Mutating a nanobody against a secreted SH3 domain protein

The target was a secreted SH3 domain protein from Lactobacillaceae, and the sequence used may represent a single domain of it. The site spanned helices and loops, with a patch of hydrophobic side chains, an arginine and a stretch of backbone open to hydrogen bonding.

Target sequence: MTTMLRYAGAKVDKMQLAREMPRSKDPNKGYIGNPWDRSGVTIFPPALIGLVQKYAGNAINMTGMSFDAIRYQVGLRQHPVVAWLTLHGFPYHAVVVIGYDASNVTYLDCWTNQRGTMSIAAFEKNWQTQKRRAISY

Starting nanobody (VHH) sequence: EVKLVESGGGLVQPGGSLRLSCAASGSLSSLNFVGWYRQTPGKQRDLVADITSRRRTTYGDSVKGRFTISRDNTKNTVYLQMNSLKPEDTAVYYCYGATATKGFYWGQGTQVTVSS

A model of the two together, with the target as the first chain:
Amino acid sequence: MTTMLRYAGAKVDKMQLAREMPRSKDPNKGYIGNPWDRSGVTIFPPALIGLVQKYAGNAINMTGMSFDAIRYQVGLRQHPVVAWLTLHGFPYHAVVVIGYDASNVTYLDCWTNQRGTMSIAAFEKNWQTQKRRAISY
Amino acid sequence: EVKLVESGGGLVQPGGSLRLSCAASGSLSSLNFVGWYRQTPGKQRDLVADITSRRRTTYGDSVKGRFTISRDNTKNTVYLQMNSLKPEDTAVYYCYGATATKGFYWGQGTQVTVSS
């Protein structure tokens, strides 16, 4: 999420976002567990709408939308999309989609701290396992 | 769902002006943002302008200072005022938008031709 907000021009760091992040047993209302230790699990788009609105000036919960919606945000509007995938053995791994071409998606992966690429078909499959959760502005 | 219908396209001379309209079915206020993109044959879609429900505007670099987007919620319509038109503005202009949670919508397009 920090990377997406910096694309929007927000001056915010991950420590500040972690402090402002809501906490809850329900990931649709807040972060499960403690983001400071190994009890931390995940947070989902509905709980993030307020922070995205605050720092980006707008927020769109893209959960359940098509990959064409991601194409509109990334390609046309040049807005990154945070998407939840099953990746690296994690069922709730969030990546920041920053590009695509006819066959592939390019994303930033905060776990590896690297740019990644996968086919659109693979992206859609891994995104679908996470109910196509996504958020943008 | 939401339906978007464009109007106002046509033929205009270089330096001229044109106003496009995008009428929304239902309530325009339900759209998180609405805007315009354009398509020239053989080229990628080009962002022209969009406006959010809180009236925050964004413009493509090639149209800044010449085009103005506005919305009128009482008429359920978004307008694109295009001034100082150039031949390179010739394209099919599409209205598009999204609700906060349901999806993206776009119209059928209206042709704008800038030519002598």

All structures and all gains or losses in binding were computed, and none was checked by experiment. Residues are numbered sequentially along each chain, without an antibody numbering scheme.

At the start, the nanobody used both its framework and its three variable loops, the CDRs. Its Tyr37, Arg45, Leu47, Tyr96, Phe104 and Trp106 gathered around target Tyr72 and Leu76. Its Asp50 formed a salt bridge with target Arg77, while its Asn32 and Ala100 made hydrogen bonds along the target loop from Asn58 to Asn61. Each variant was made by mutating the current lead, the best nanobody so far, and was compared with that lead.

The first variant changed Phe33 to Asp in CDR1 and Thr99 to Asn in CDR3. Phe33 had rested against target Ile60 and Arg77, while Thr99 had only grazed target Ile60 and Met65. The variant was far less likely to bind, by the model, and no reliable complex was predicted. A carboxylate is a poor substitute for a ring lying on hydrocarbon, which may explain the loss, although the two mutations were not tested separately.

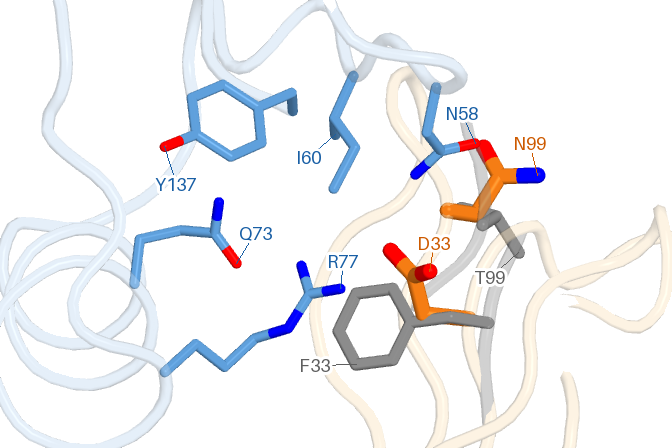
Phe33 to Asp and Thr99 to Asn laid onto the earlier pose, with old side chains gray, new ones orange and target residues, including Ile60 and Arg77, blue. The close-ups each come from a single predicted structure, whose polar contacts are dashed; the text follows the consensus of the predictions, so the two can differ.

Next came Phe33 to Trp with Arg54 to Tyr, altering both the ring on target Ile60 and Arg77 and a CDR2 residue that lay against target Gln53. The result was a large predicted loss, with no convincing placement on the target. Tryptophan kept the aromatic character but may have been too bulky, or the tyrosine may have been responsible.

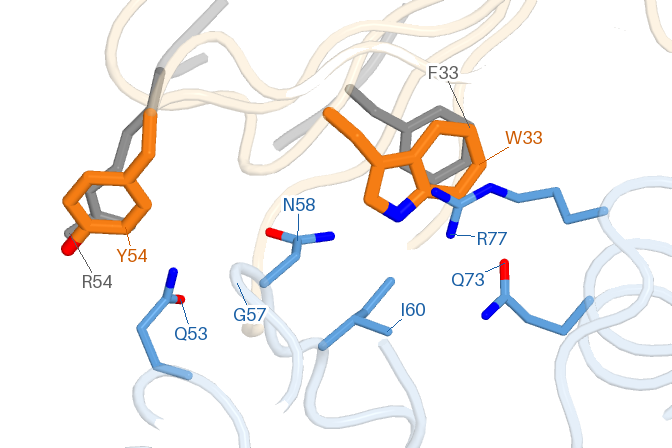
Phe33 to Trp and Arg54 to Tyr, with target residues including Gln53, Ile60 and Arg77.

Arg54 to His was then paired with Tyr96 to Val in CDR3. The old residues had touched target Gln53 and Leu76, respectively. This variant outperformed the starting design in silico and became the current lead. His54 made no lasting contact, whereas Val96 sat against target Tyr72. The nanobody's Phe33 and Tyr37 now reached that tyrosine too, and its Arg45 met target Leu76. The smaller valine plausibly let neighboring side chains settle around the hydrophobic patch, though a contribution from the histidine could not be excluded.

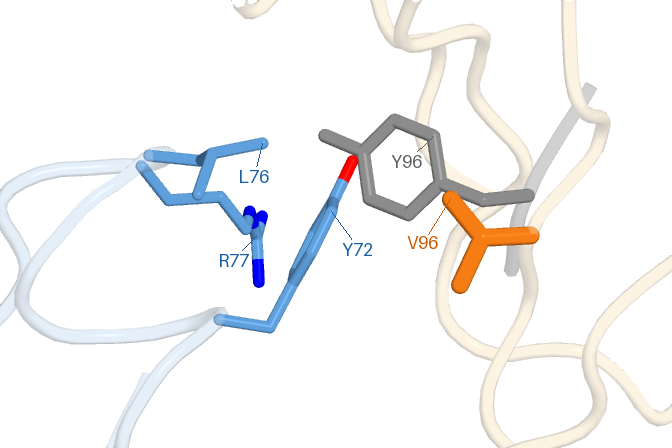
Tyr96 to Val, with target Tyr72, Leu76 and Arg77.

A single mutation, Asp50 to Gly, removed the CDR2 side chain that formed the salt bridge with target Arg77. It was predicted to diminish binding sharply, and the nanobody could no longer be placed with confidence. Glycine offers no counter-charge to arginine and also loosens the backbone, so the result suggested that the aspartate anchored this binding orientation.

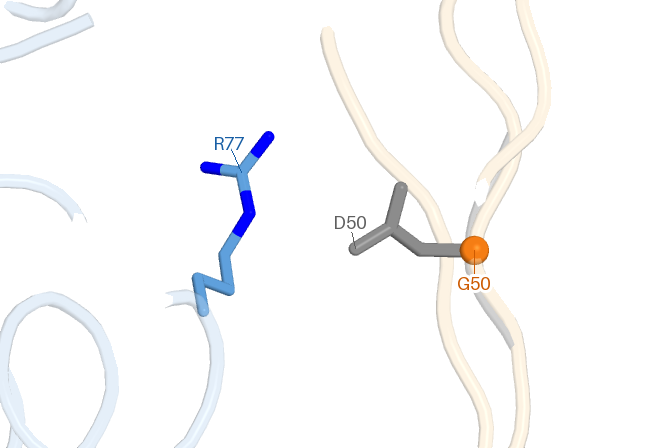
Asp50 to Gly laid onto the earlier pose, with target Arg77.

Within CDR3, Val96 to Trp was combined with Gly103 to Leu. Val96 had contacted target Tyr72, and Gly103 had brushed target Met65. The pair underperformed badly in silico and gave no dependable complex. Both mutations added considerable volume, so crowding at either position was a reasonable suspicion.

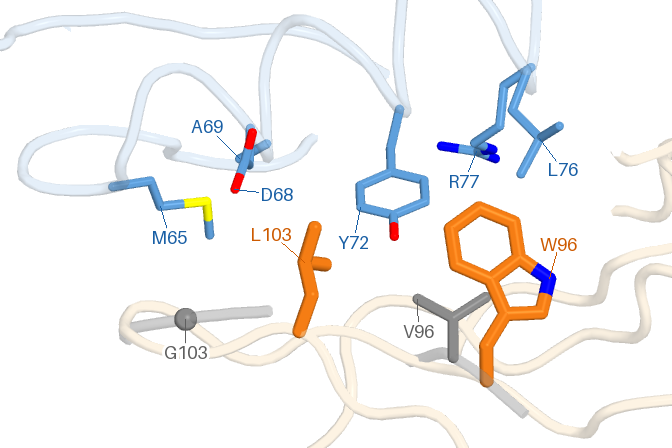
Val96 to Trp and Gly103 to Leu, with target residues including Met65, Tyr72 and Leu76.

Another variant carried Phe33 to Val and Asp50 to Ser. In the current lead, Phe33 touched target Ile60, Tyr72 and Arg77, and Asp50 paired with that same arginine. Predicted binding was about unchanged, and the lead was retained. The nanobody had, however, adopted a different pose, with Val33 against target Gly89 and Phe90 and Ser50 hydrogen bonded to the backbone of target His88. The tie therefore probably reflected an alternative interface and did not show that the old residues were dispensable in the original one.

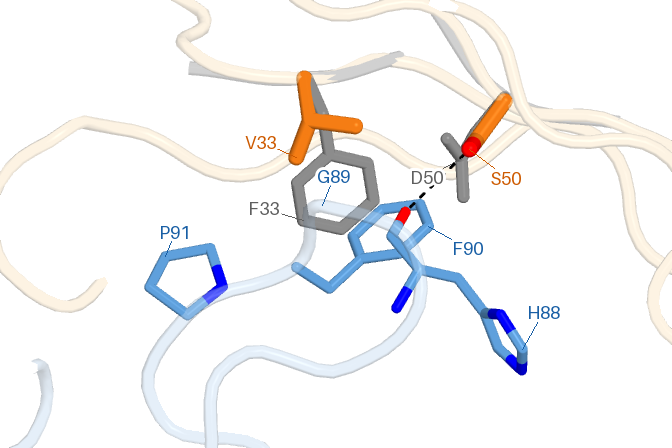
Phe33 to Val and Asp50 to Ser, with the old binder laid onto the new pose near target His88, Gly89, Phe90 and Pro91.

Arg56 to Asn and Phe104 to Ile followed. Arg56 had lightly touched target Gly57, while Phe104 had spread across target Met65, Ala69, Tyr72 and Gln73. By the model, this variant was about as likely to bind as the current lead, and it was not kept. Here too the pose differed: Asn56 made a hydrogen bond to the backbone of target Ala59, and Ile104 lay against target Arg71 and Tyr72. These contacts may have compensated for those of the lost ring.

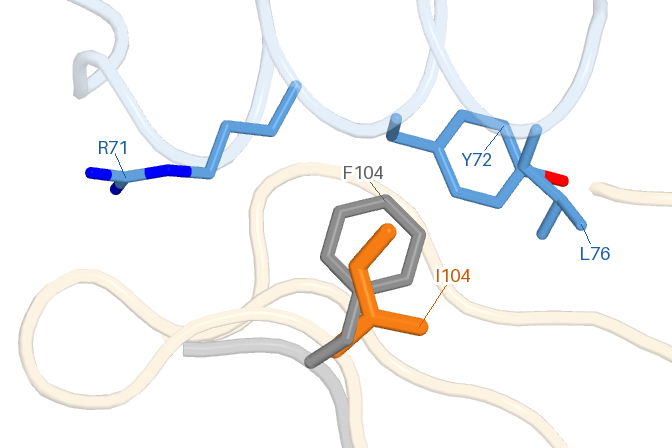
Phe104 to Ile, with the old binder laid onto the new pose near target Arg71, Tyr72 and Leu76.

Gly103 to Asn was tested alone, at a position that had only skimmed target Met65. A large predicted loss followed, with no trustworthy pose. So faint a contact did not explain the outcome. Glycine fits tight spaces and permits backbone angles that other residues resist, and CDR3 may have depended on either property.

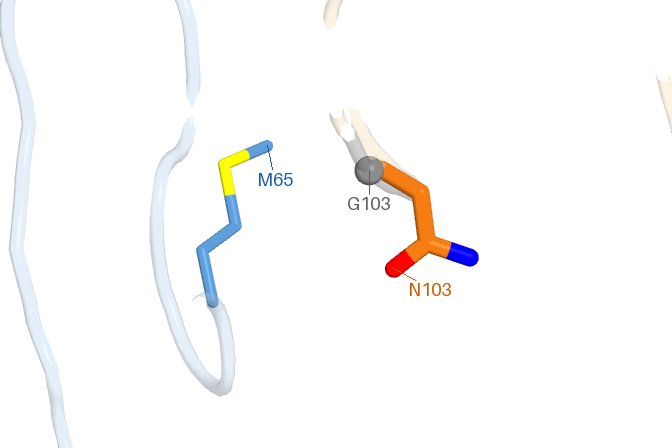
Gly103 to Asn, with target Met65.

Phe33 to Asn came together with Thr101 to Ile. The phenylalanine had lain on target Ile60, Tyr72 and Arg77, and the CDR3 threonine had just reached target Asn61 and Met65. The model rated this variant much less likely to bind and found no clear position for it. A small polar amide probably could not replace the ring's broad surface, though the isoleucine might also have disturbed CDR3.

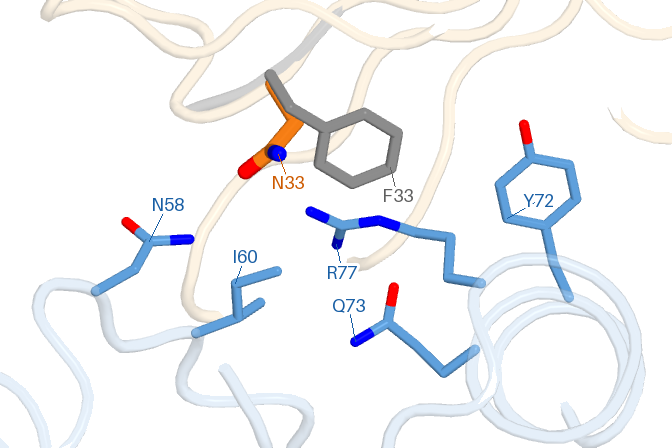
Phe33 to Asn laid onto the earlier pose, with target residues including Ile60, Tyr72 and Arg77.

The next pair was Phe33 to Ser and Val96 to Ile. Both old residues had contacted target Tyr72, with Phe33 also meeting target Ile60 and Arg77. Binding was predicted to diminish greatly, and the arrangement of the complex was uncertain. Losing a ring was a more drastic change than adding one carbon to valine, making the serine the likelier cause without proving it.

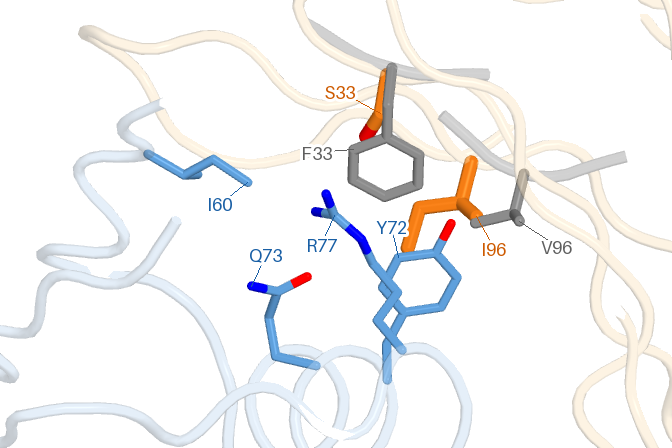
Phe33 to Ser and Val96 to Ile, with target Ile60, Tyr72, Gln73 and Arg77.

Phe33 to Leu was joined with Gly103 to Tyr, replacing the ring on target Ile60, Tyr72 and Arg77 and the glycine at the edge of target Met65. In silico, the variant underperformed by a wide margin, and no credible complex emerged. Leucine preserved the hydrophobic character, but it could not be judged here, because replacing Gly103 alone had already produced a large predicted loss.

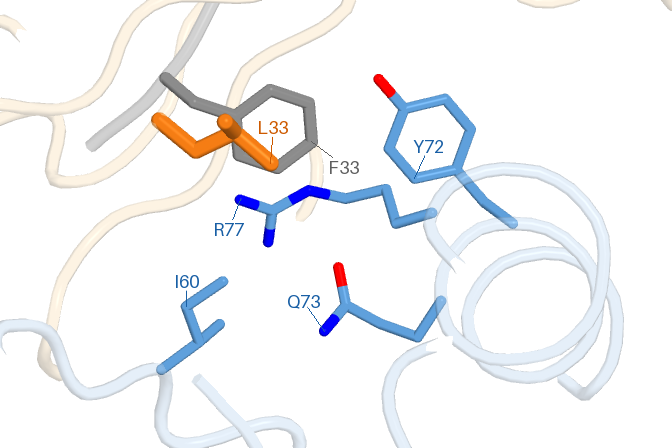
Phe33 to Leu, with target Ile60, Tyr72, Gln73 and Arg77.

In CDR2, His54 to Arg restored the starting residue, alongside Thr58 to Leu. Neither old side chain had held a steady contact with the target. The combination was predicted to boost binding and became the current lead. Leu58 lay against target Arg77, Arg54 brushed target Gln53 and Gly57, and the nanobody's Arg56 settled onto that glycine. Arginine has a hydrocarbon stem as well as a charged tip, so leucine could plausibly pack beside it without competing for the salt bridge. The reversion may also have contributed.

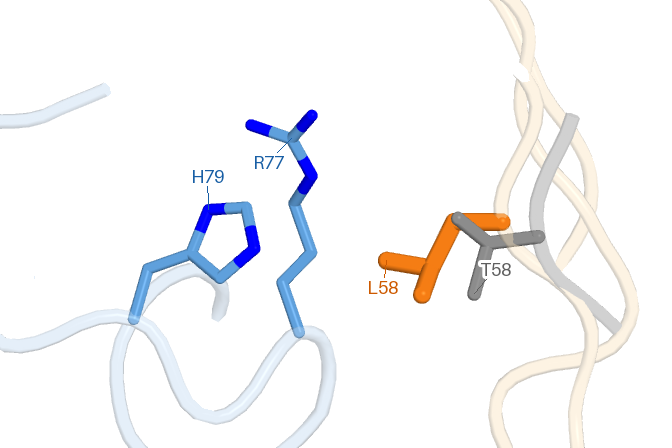
Thr58 to Leu, with target Arg77 and His79.

On this lead, Val96 to His changed only the residue resting against target Tyr72. The predicted loss was large, and the nanobody had no well-defined pose. Size alone seemed an insufficient explanation, since the starting design had accommodated tyrosine here. More likely, the polar imidazole was poorly suited to this hydrophobic part of the interface.

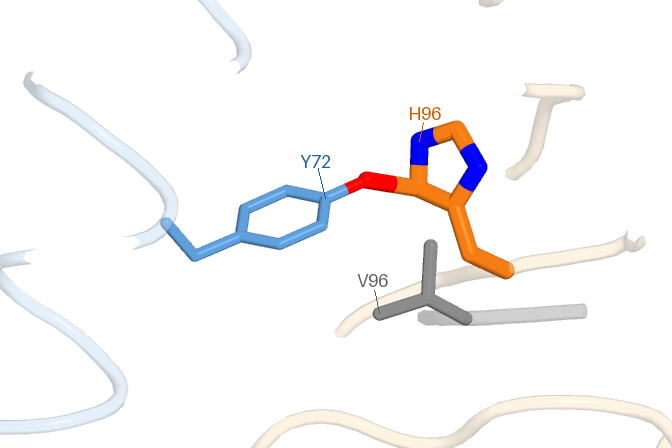
Val96 to His, with target Tyr72.

Thr99 to Lys altered a CDR3 residue that had made glancing contact with target Ile60 and Met65. This variant was more likely to bind, by the model, and took over as the current lead. Lys99 itself only grazed target Met65, so its direct contacts did not account for the gain. Elsewhere, the backbone hydrogen bond with target Asn61 passed from nanobody Ala100 to Thr101. The nanobody's Leu47 reached target Arg77 and its Thr52 reached target Asn58, while its Phe33 left target Ile60. Lysine may have acted indirectly by shifting how CDR3 lay along the target loop.

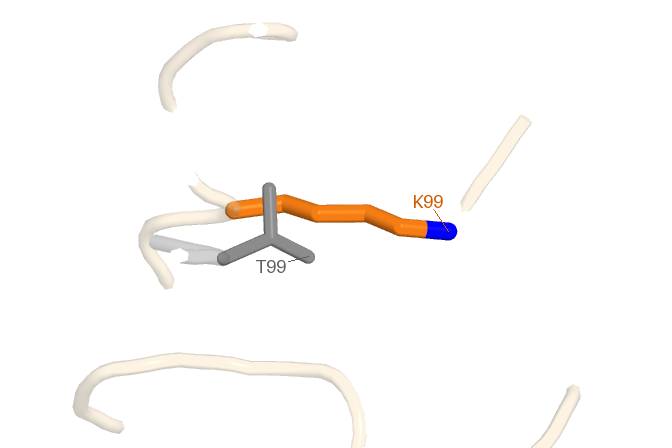
Thr99 to Lys, with no target residue near enough to be drawn.

Lys99 to Gly then removed that side chain, whose only contact had been a light one with target Met65. The variant fell far short of the current lead in silico. Gly99 skimmed target Ile60 and Met65, and nanobody Phe33 returned to target Ile60, but nanobody Thr101 lost both its hydrogen bond and its packing with target Asn61. This supported the idea that position 99 influenced loop shape, which flexible glycine might have failed to maintain.

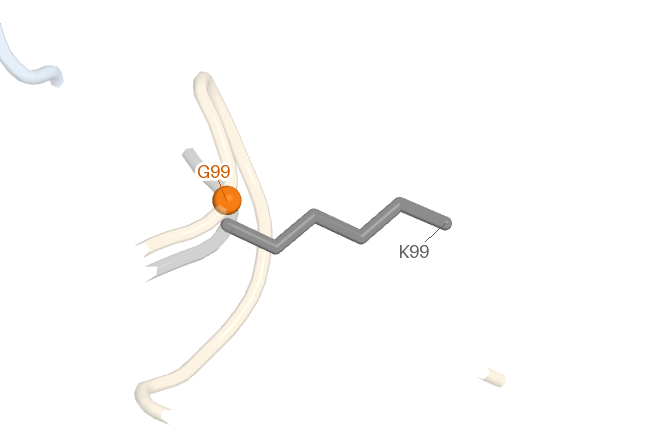
Lys99 to Gly, with no target residue near enough to be drawn.

Asp50 to Gln and Arg56 to Lys were made together. Asp50 had paired with target Arg77, while Arg56 had hydrogen bonded to the backbone of target Ala56 and leaned on target Gly57. These mutations were predicted to diminish binding severely, leaving no reliable pose. Glutamine lacks aspartate's charge, so loss of the salt bridge was a likely cause. Lysine kept the positive charge but not arginine's hydrogen-bonding geometry, which could have added to the effect.

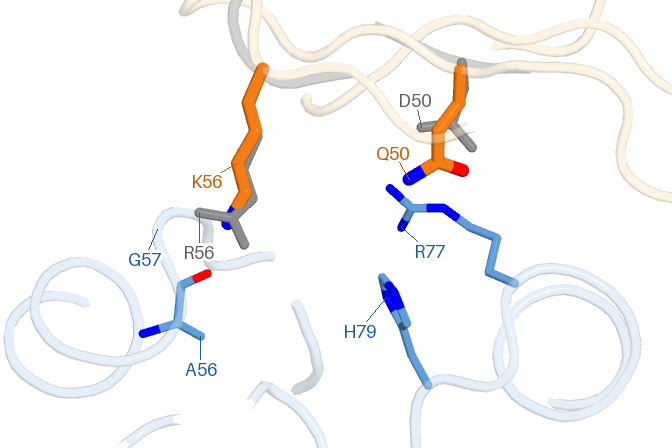
Arg56 to Lys and Asp50 to Gln laid onto the earlier pose, with target Ala56, Gly57, Arg77 and His79.

Arg54 to Gly was coupled with Phe104 to Tyr. Arg54 had by then been resting on target Gln53, and Phe104 on target Met65, Ala69, Tyr72 and Gln73. There was no clear predicted gain or loss, so the current lead stood. Gly54 had no stable contact, whereas Tyr104 kept the ring's partners, reached target Met62 and hydrogen bonded to target Gln73. The two changes may have offset each other, or both may have mattered little.

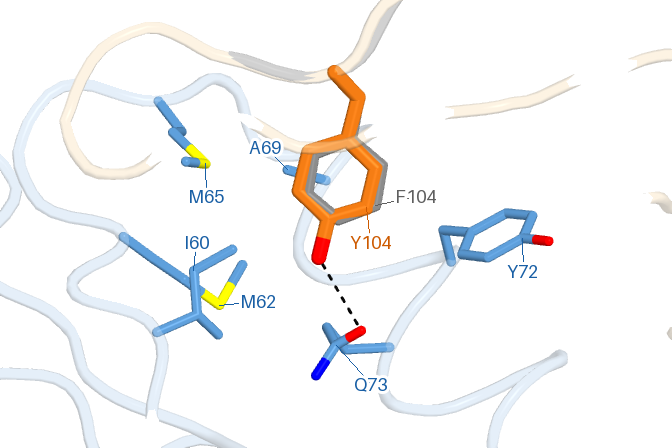
Phe104 to Tyr, with target residues including Met62, Met65, Tyr72 and Gln73.

Ala98 to Ser and Lys99 to Val changed adjacent CDR3 residues that had lightly touched target Ile60 and Met65, respectively. The variant underperformed in silico and was set aside. The new residues kept those faint contacts and nanobody Phe33 regained target Ile60, but nanobody Asn32 lost its hydrogen bond to target Asn58. Valine branches near the backbone, like the earlier threonine, and may have favored a less suitable loop shape, though the serine's role was unresolved.

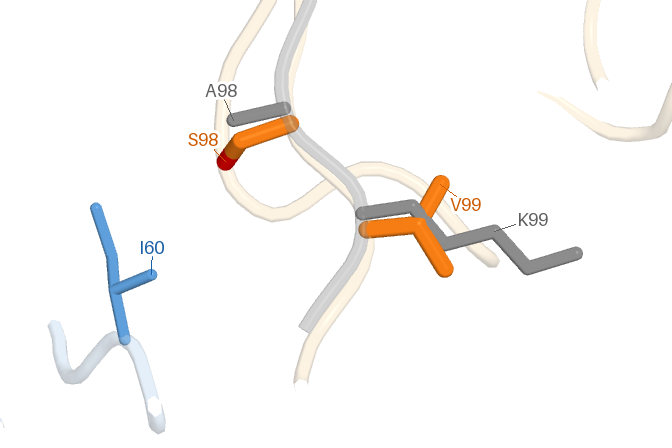
Ala98 to Ser and Lys99 to Val, with target Ile60.

The best design overall was the lead obtained with Thr99 to Lys, which also carried Thr58 to Leu and Tyr96 to Val, with position 54 back at arginine. By the model, it was far more likely to bind than the starting nanobody, and its interface was predicted with confidence.

Final nanobody sequence: EVKLVESGGGLVQPGGSLRLSCAASGSLSSLNFVGWYRQTPGKQRDLVADITSRRRTLYGDSVKGRFTISRDNTKNTVYLQMNSLKPEDTAVYYCVGAKATKGFYWGQGTQVTVSS

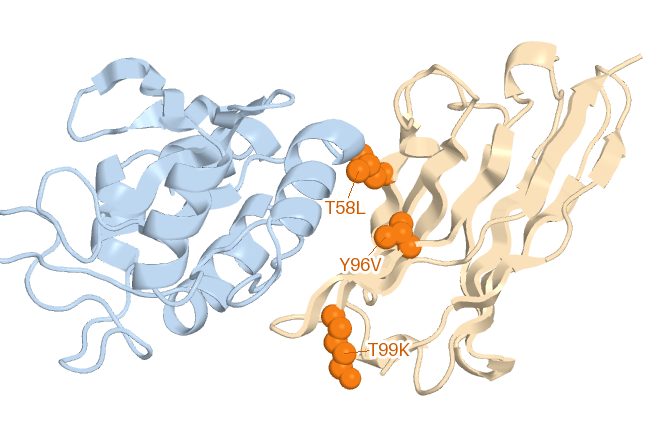
The whole final complex, with the target pale blue, the nanobody pale orange and the side chains that differ from the start as orange spheres.

Taken together, the predictions favored a binder that covered target Tyr72 and Leu76 with largely hydrophobic packing. The nanobody supplied this through framework Tyr37, Arg45, Leu47 and Trp106, a compact valine at 96 and an aromatic ring at 104, where tyrosine also appeared acceptable. Around target Arg77, the favored arrangement was a negative charge at nanobody position 50, flanked by Phe33, Leu47 and Leu58. Along the target loop, the predictions favored hydrogen bonds from nanobody Asn32 and the backbone of Thr101, the latter apparently helped by lysine at 99, with nanobody Arg56 bonding to the backbone of target Ala56 nearby.

The clearest changes to avoid in the nanobody, by the model, were glycine at 50 or 99, histidine at 96 and asparagine at 103, where keeping glycine looked safest. Phe33 also seemed worth preserving, since no variant lacking it confidently retained the original pose, although it was never mutated alone.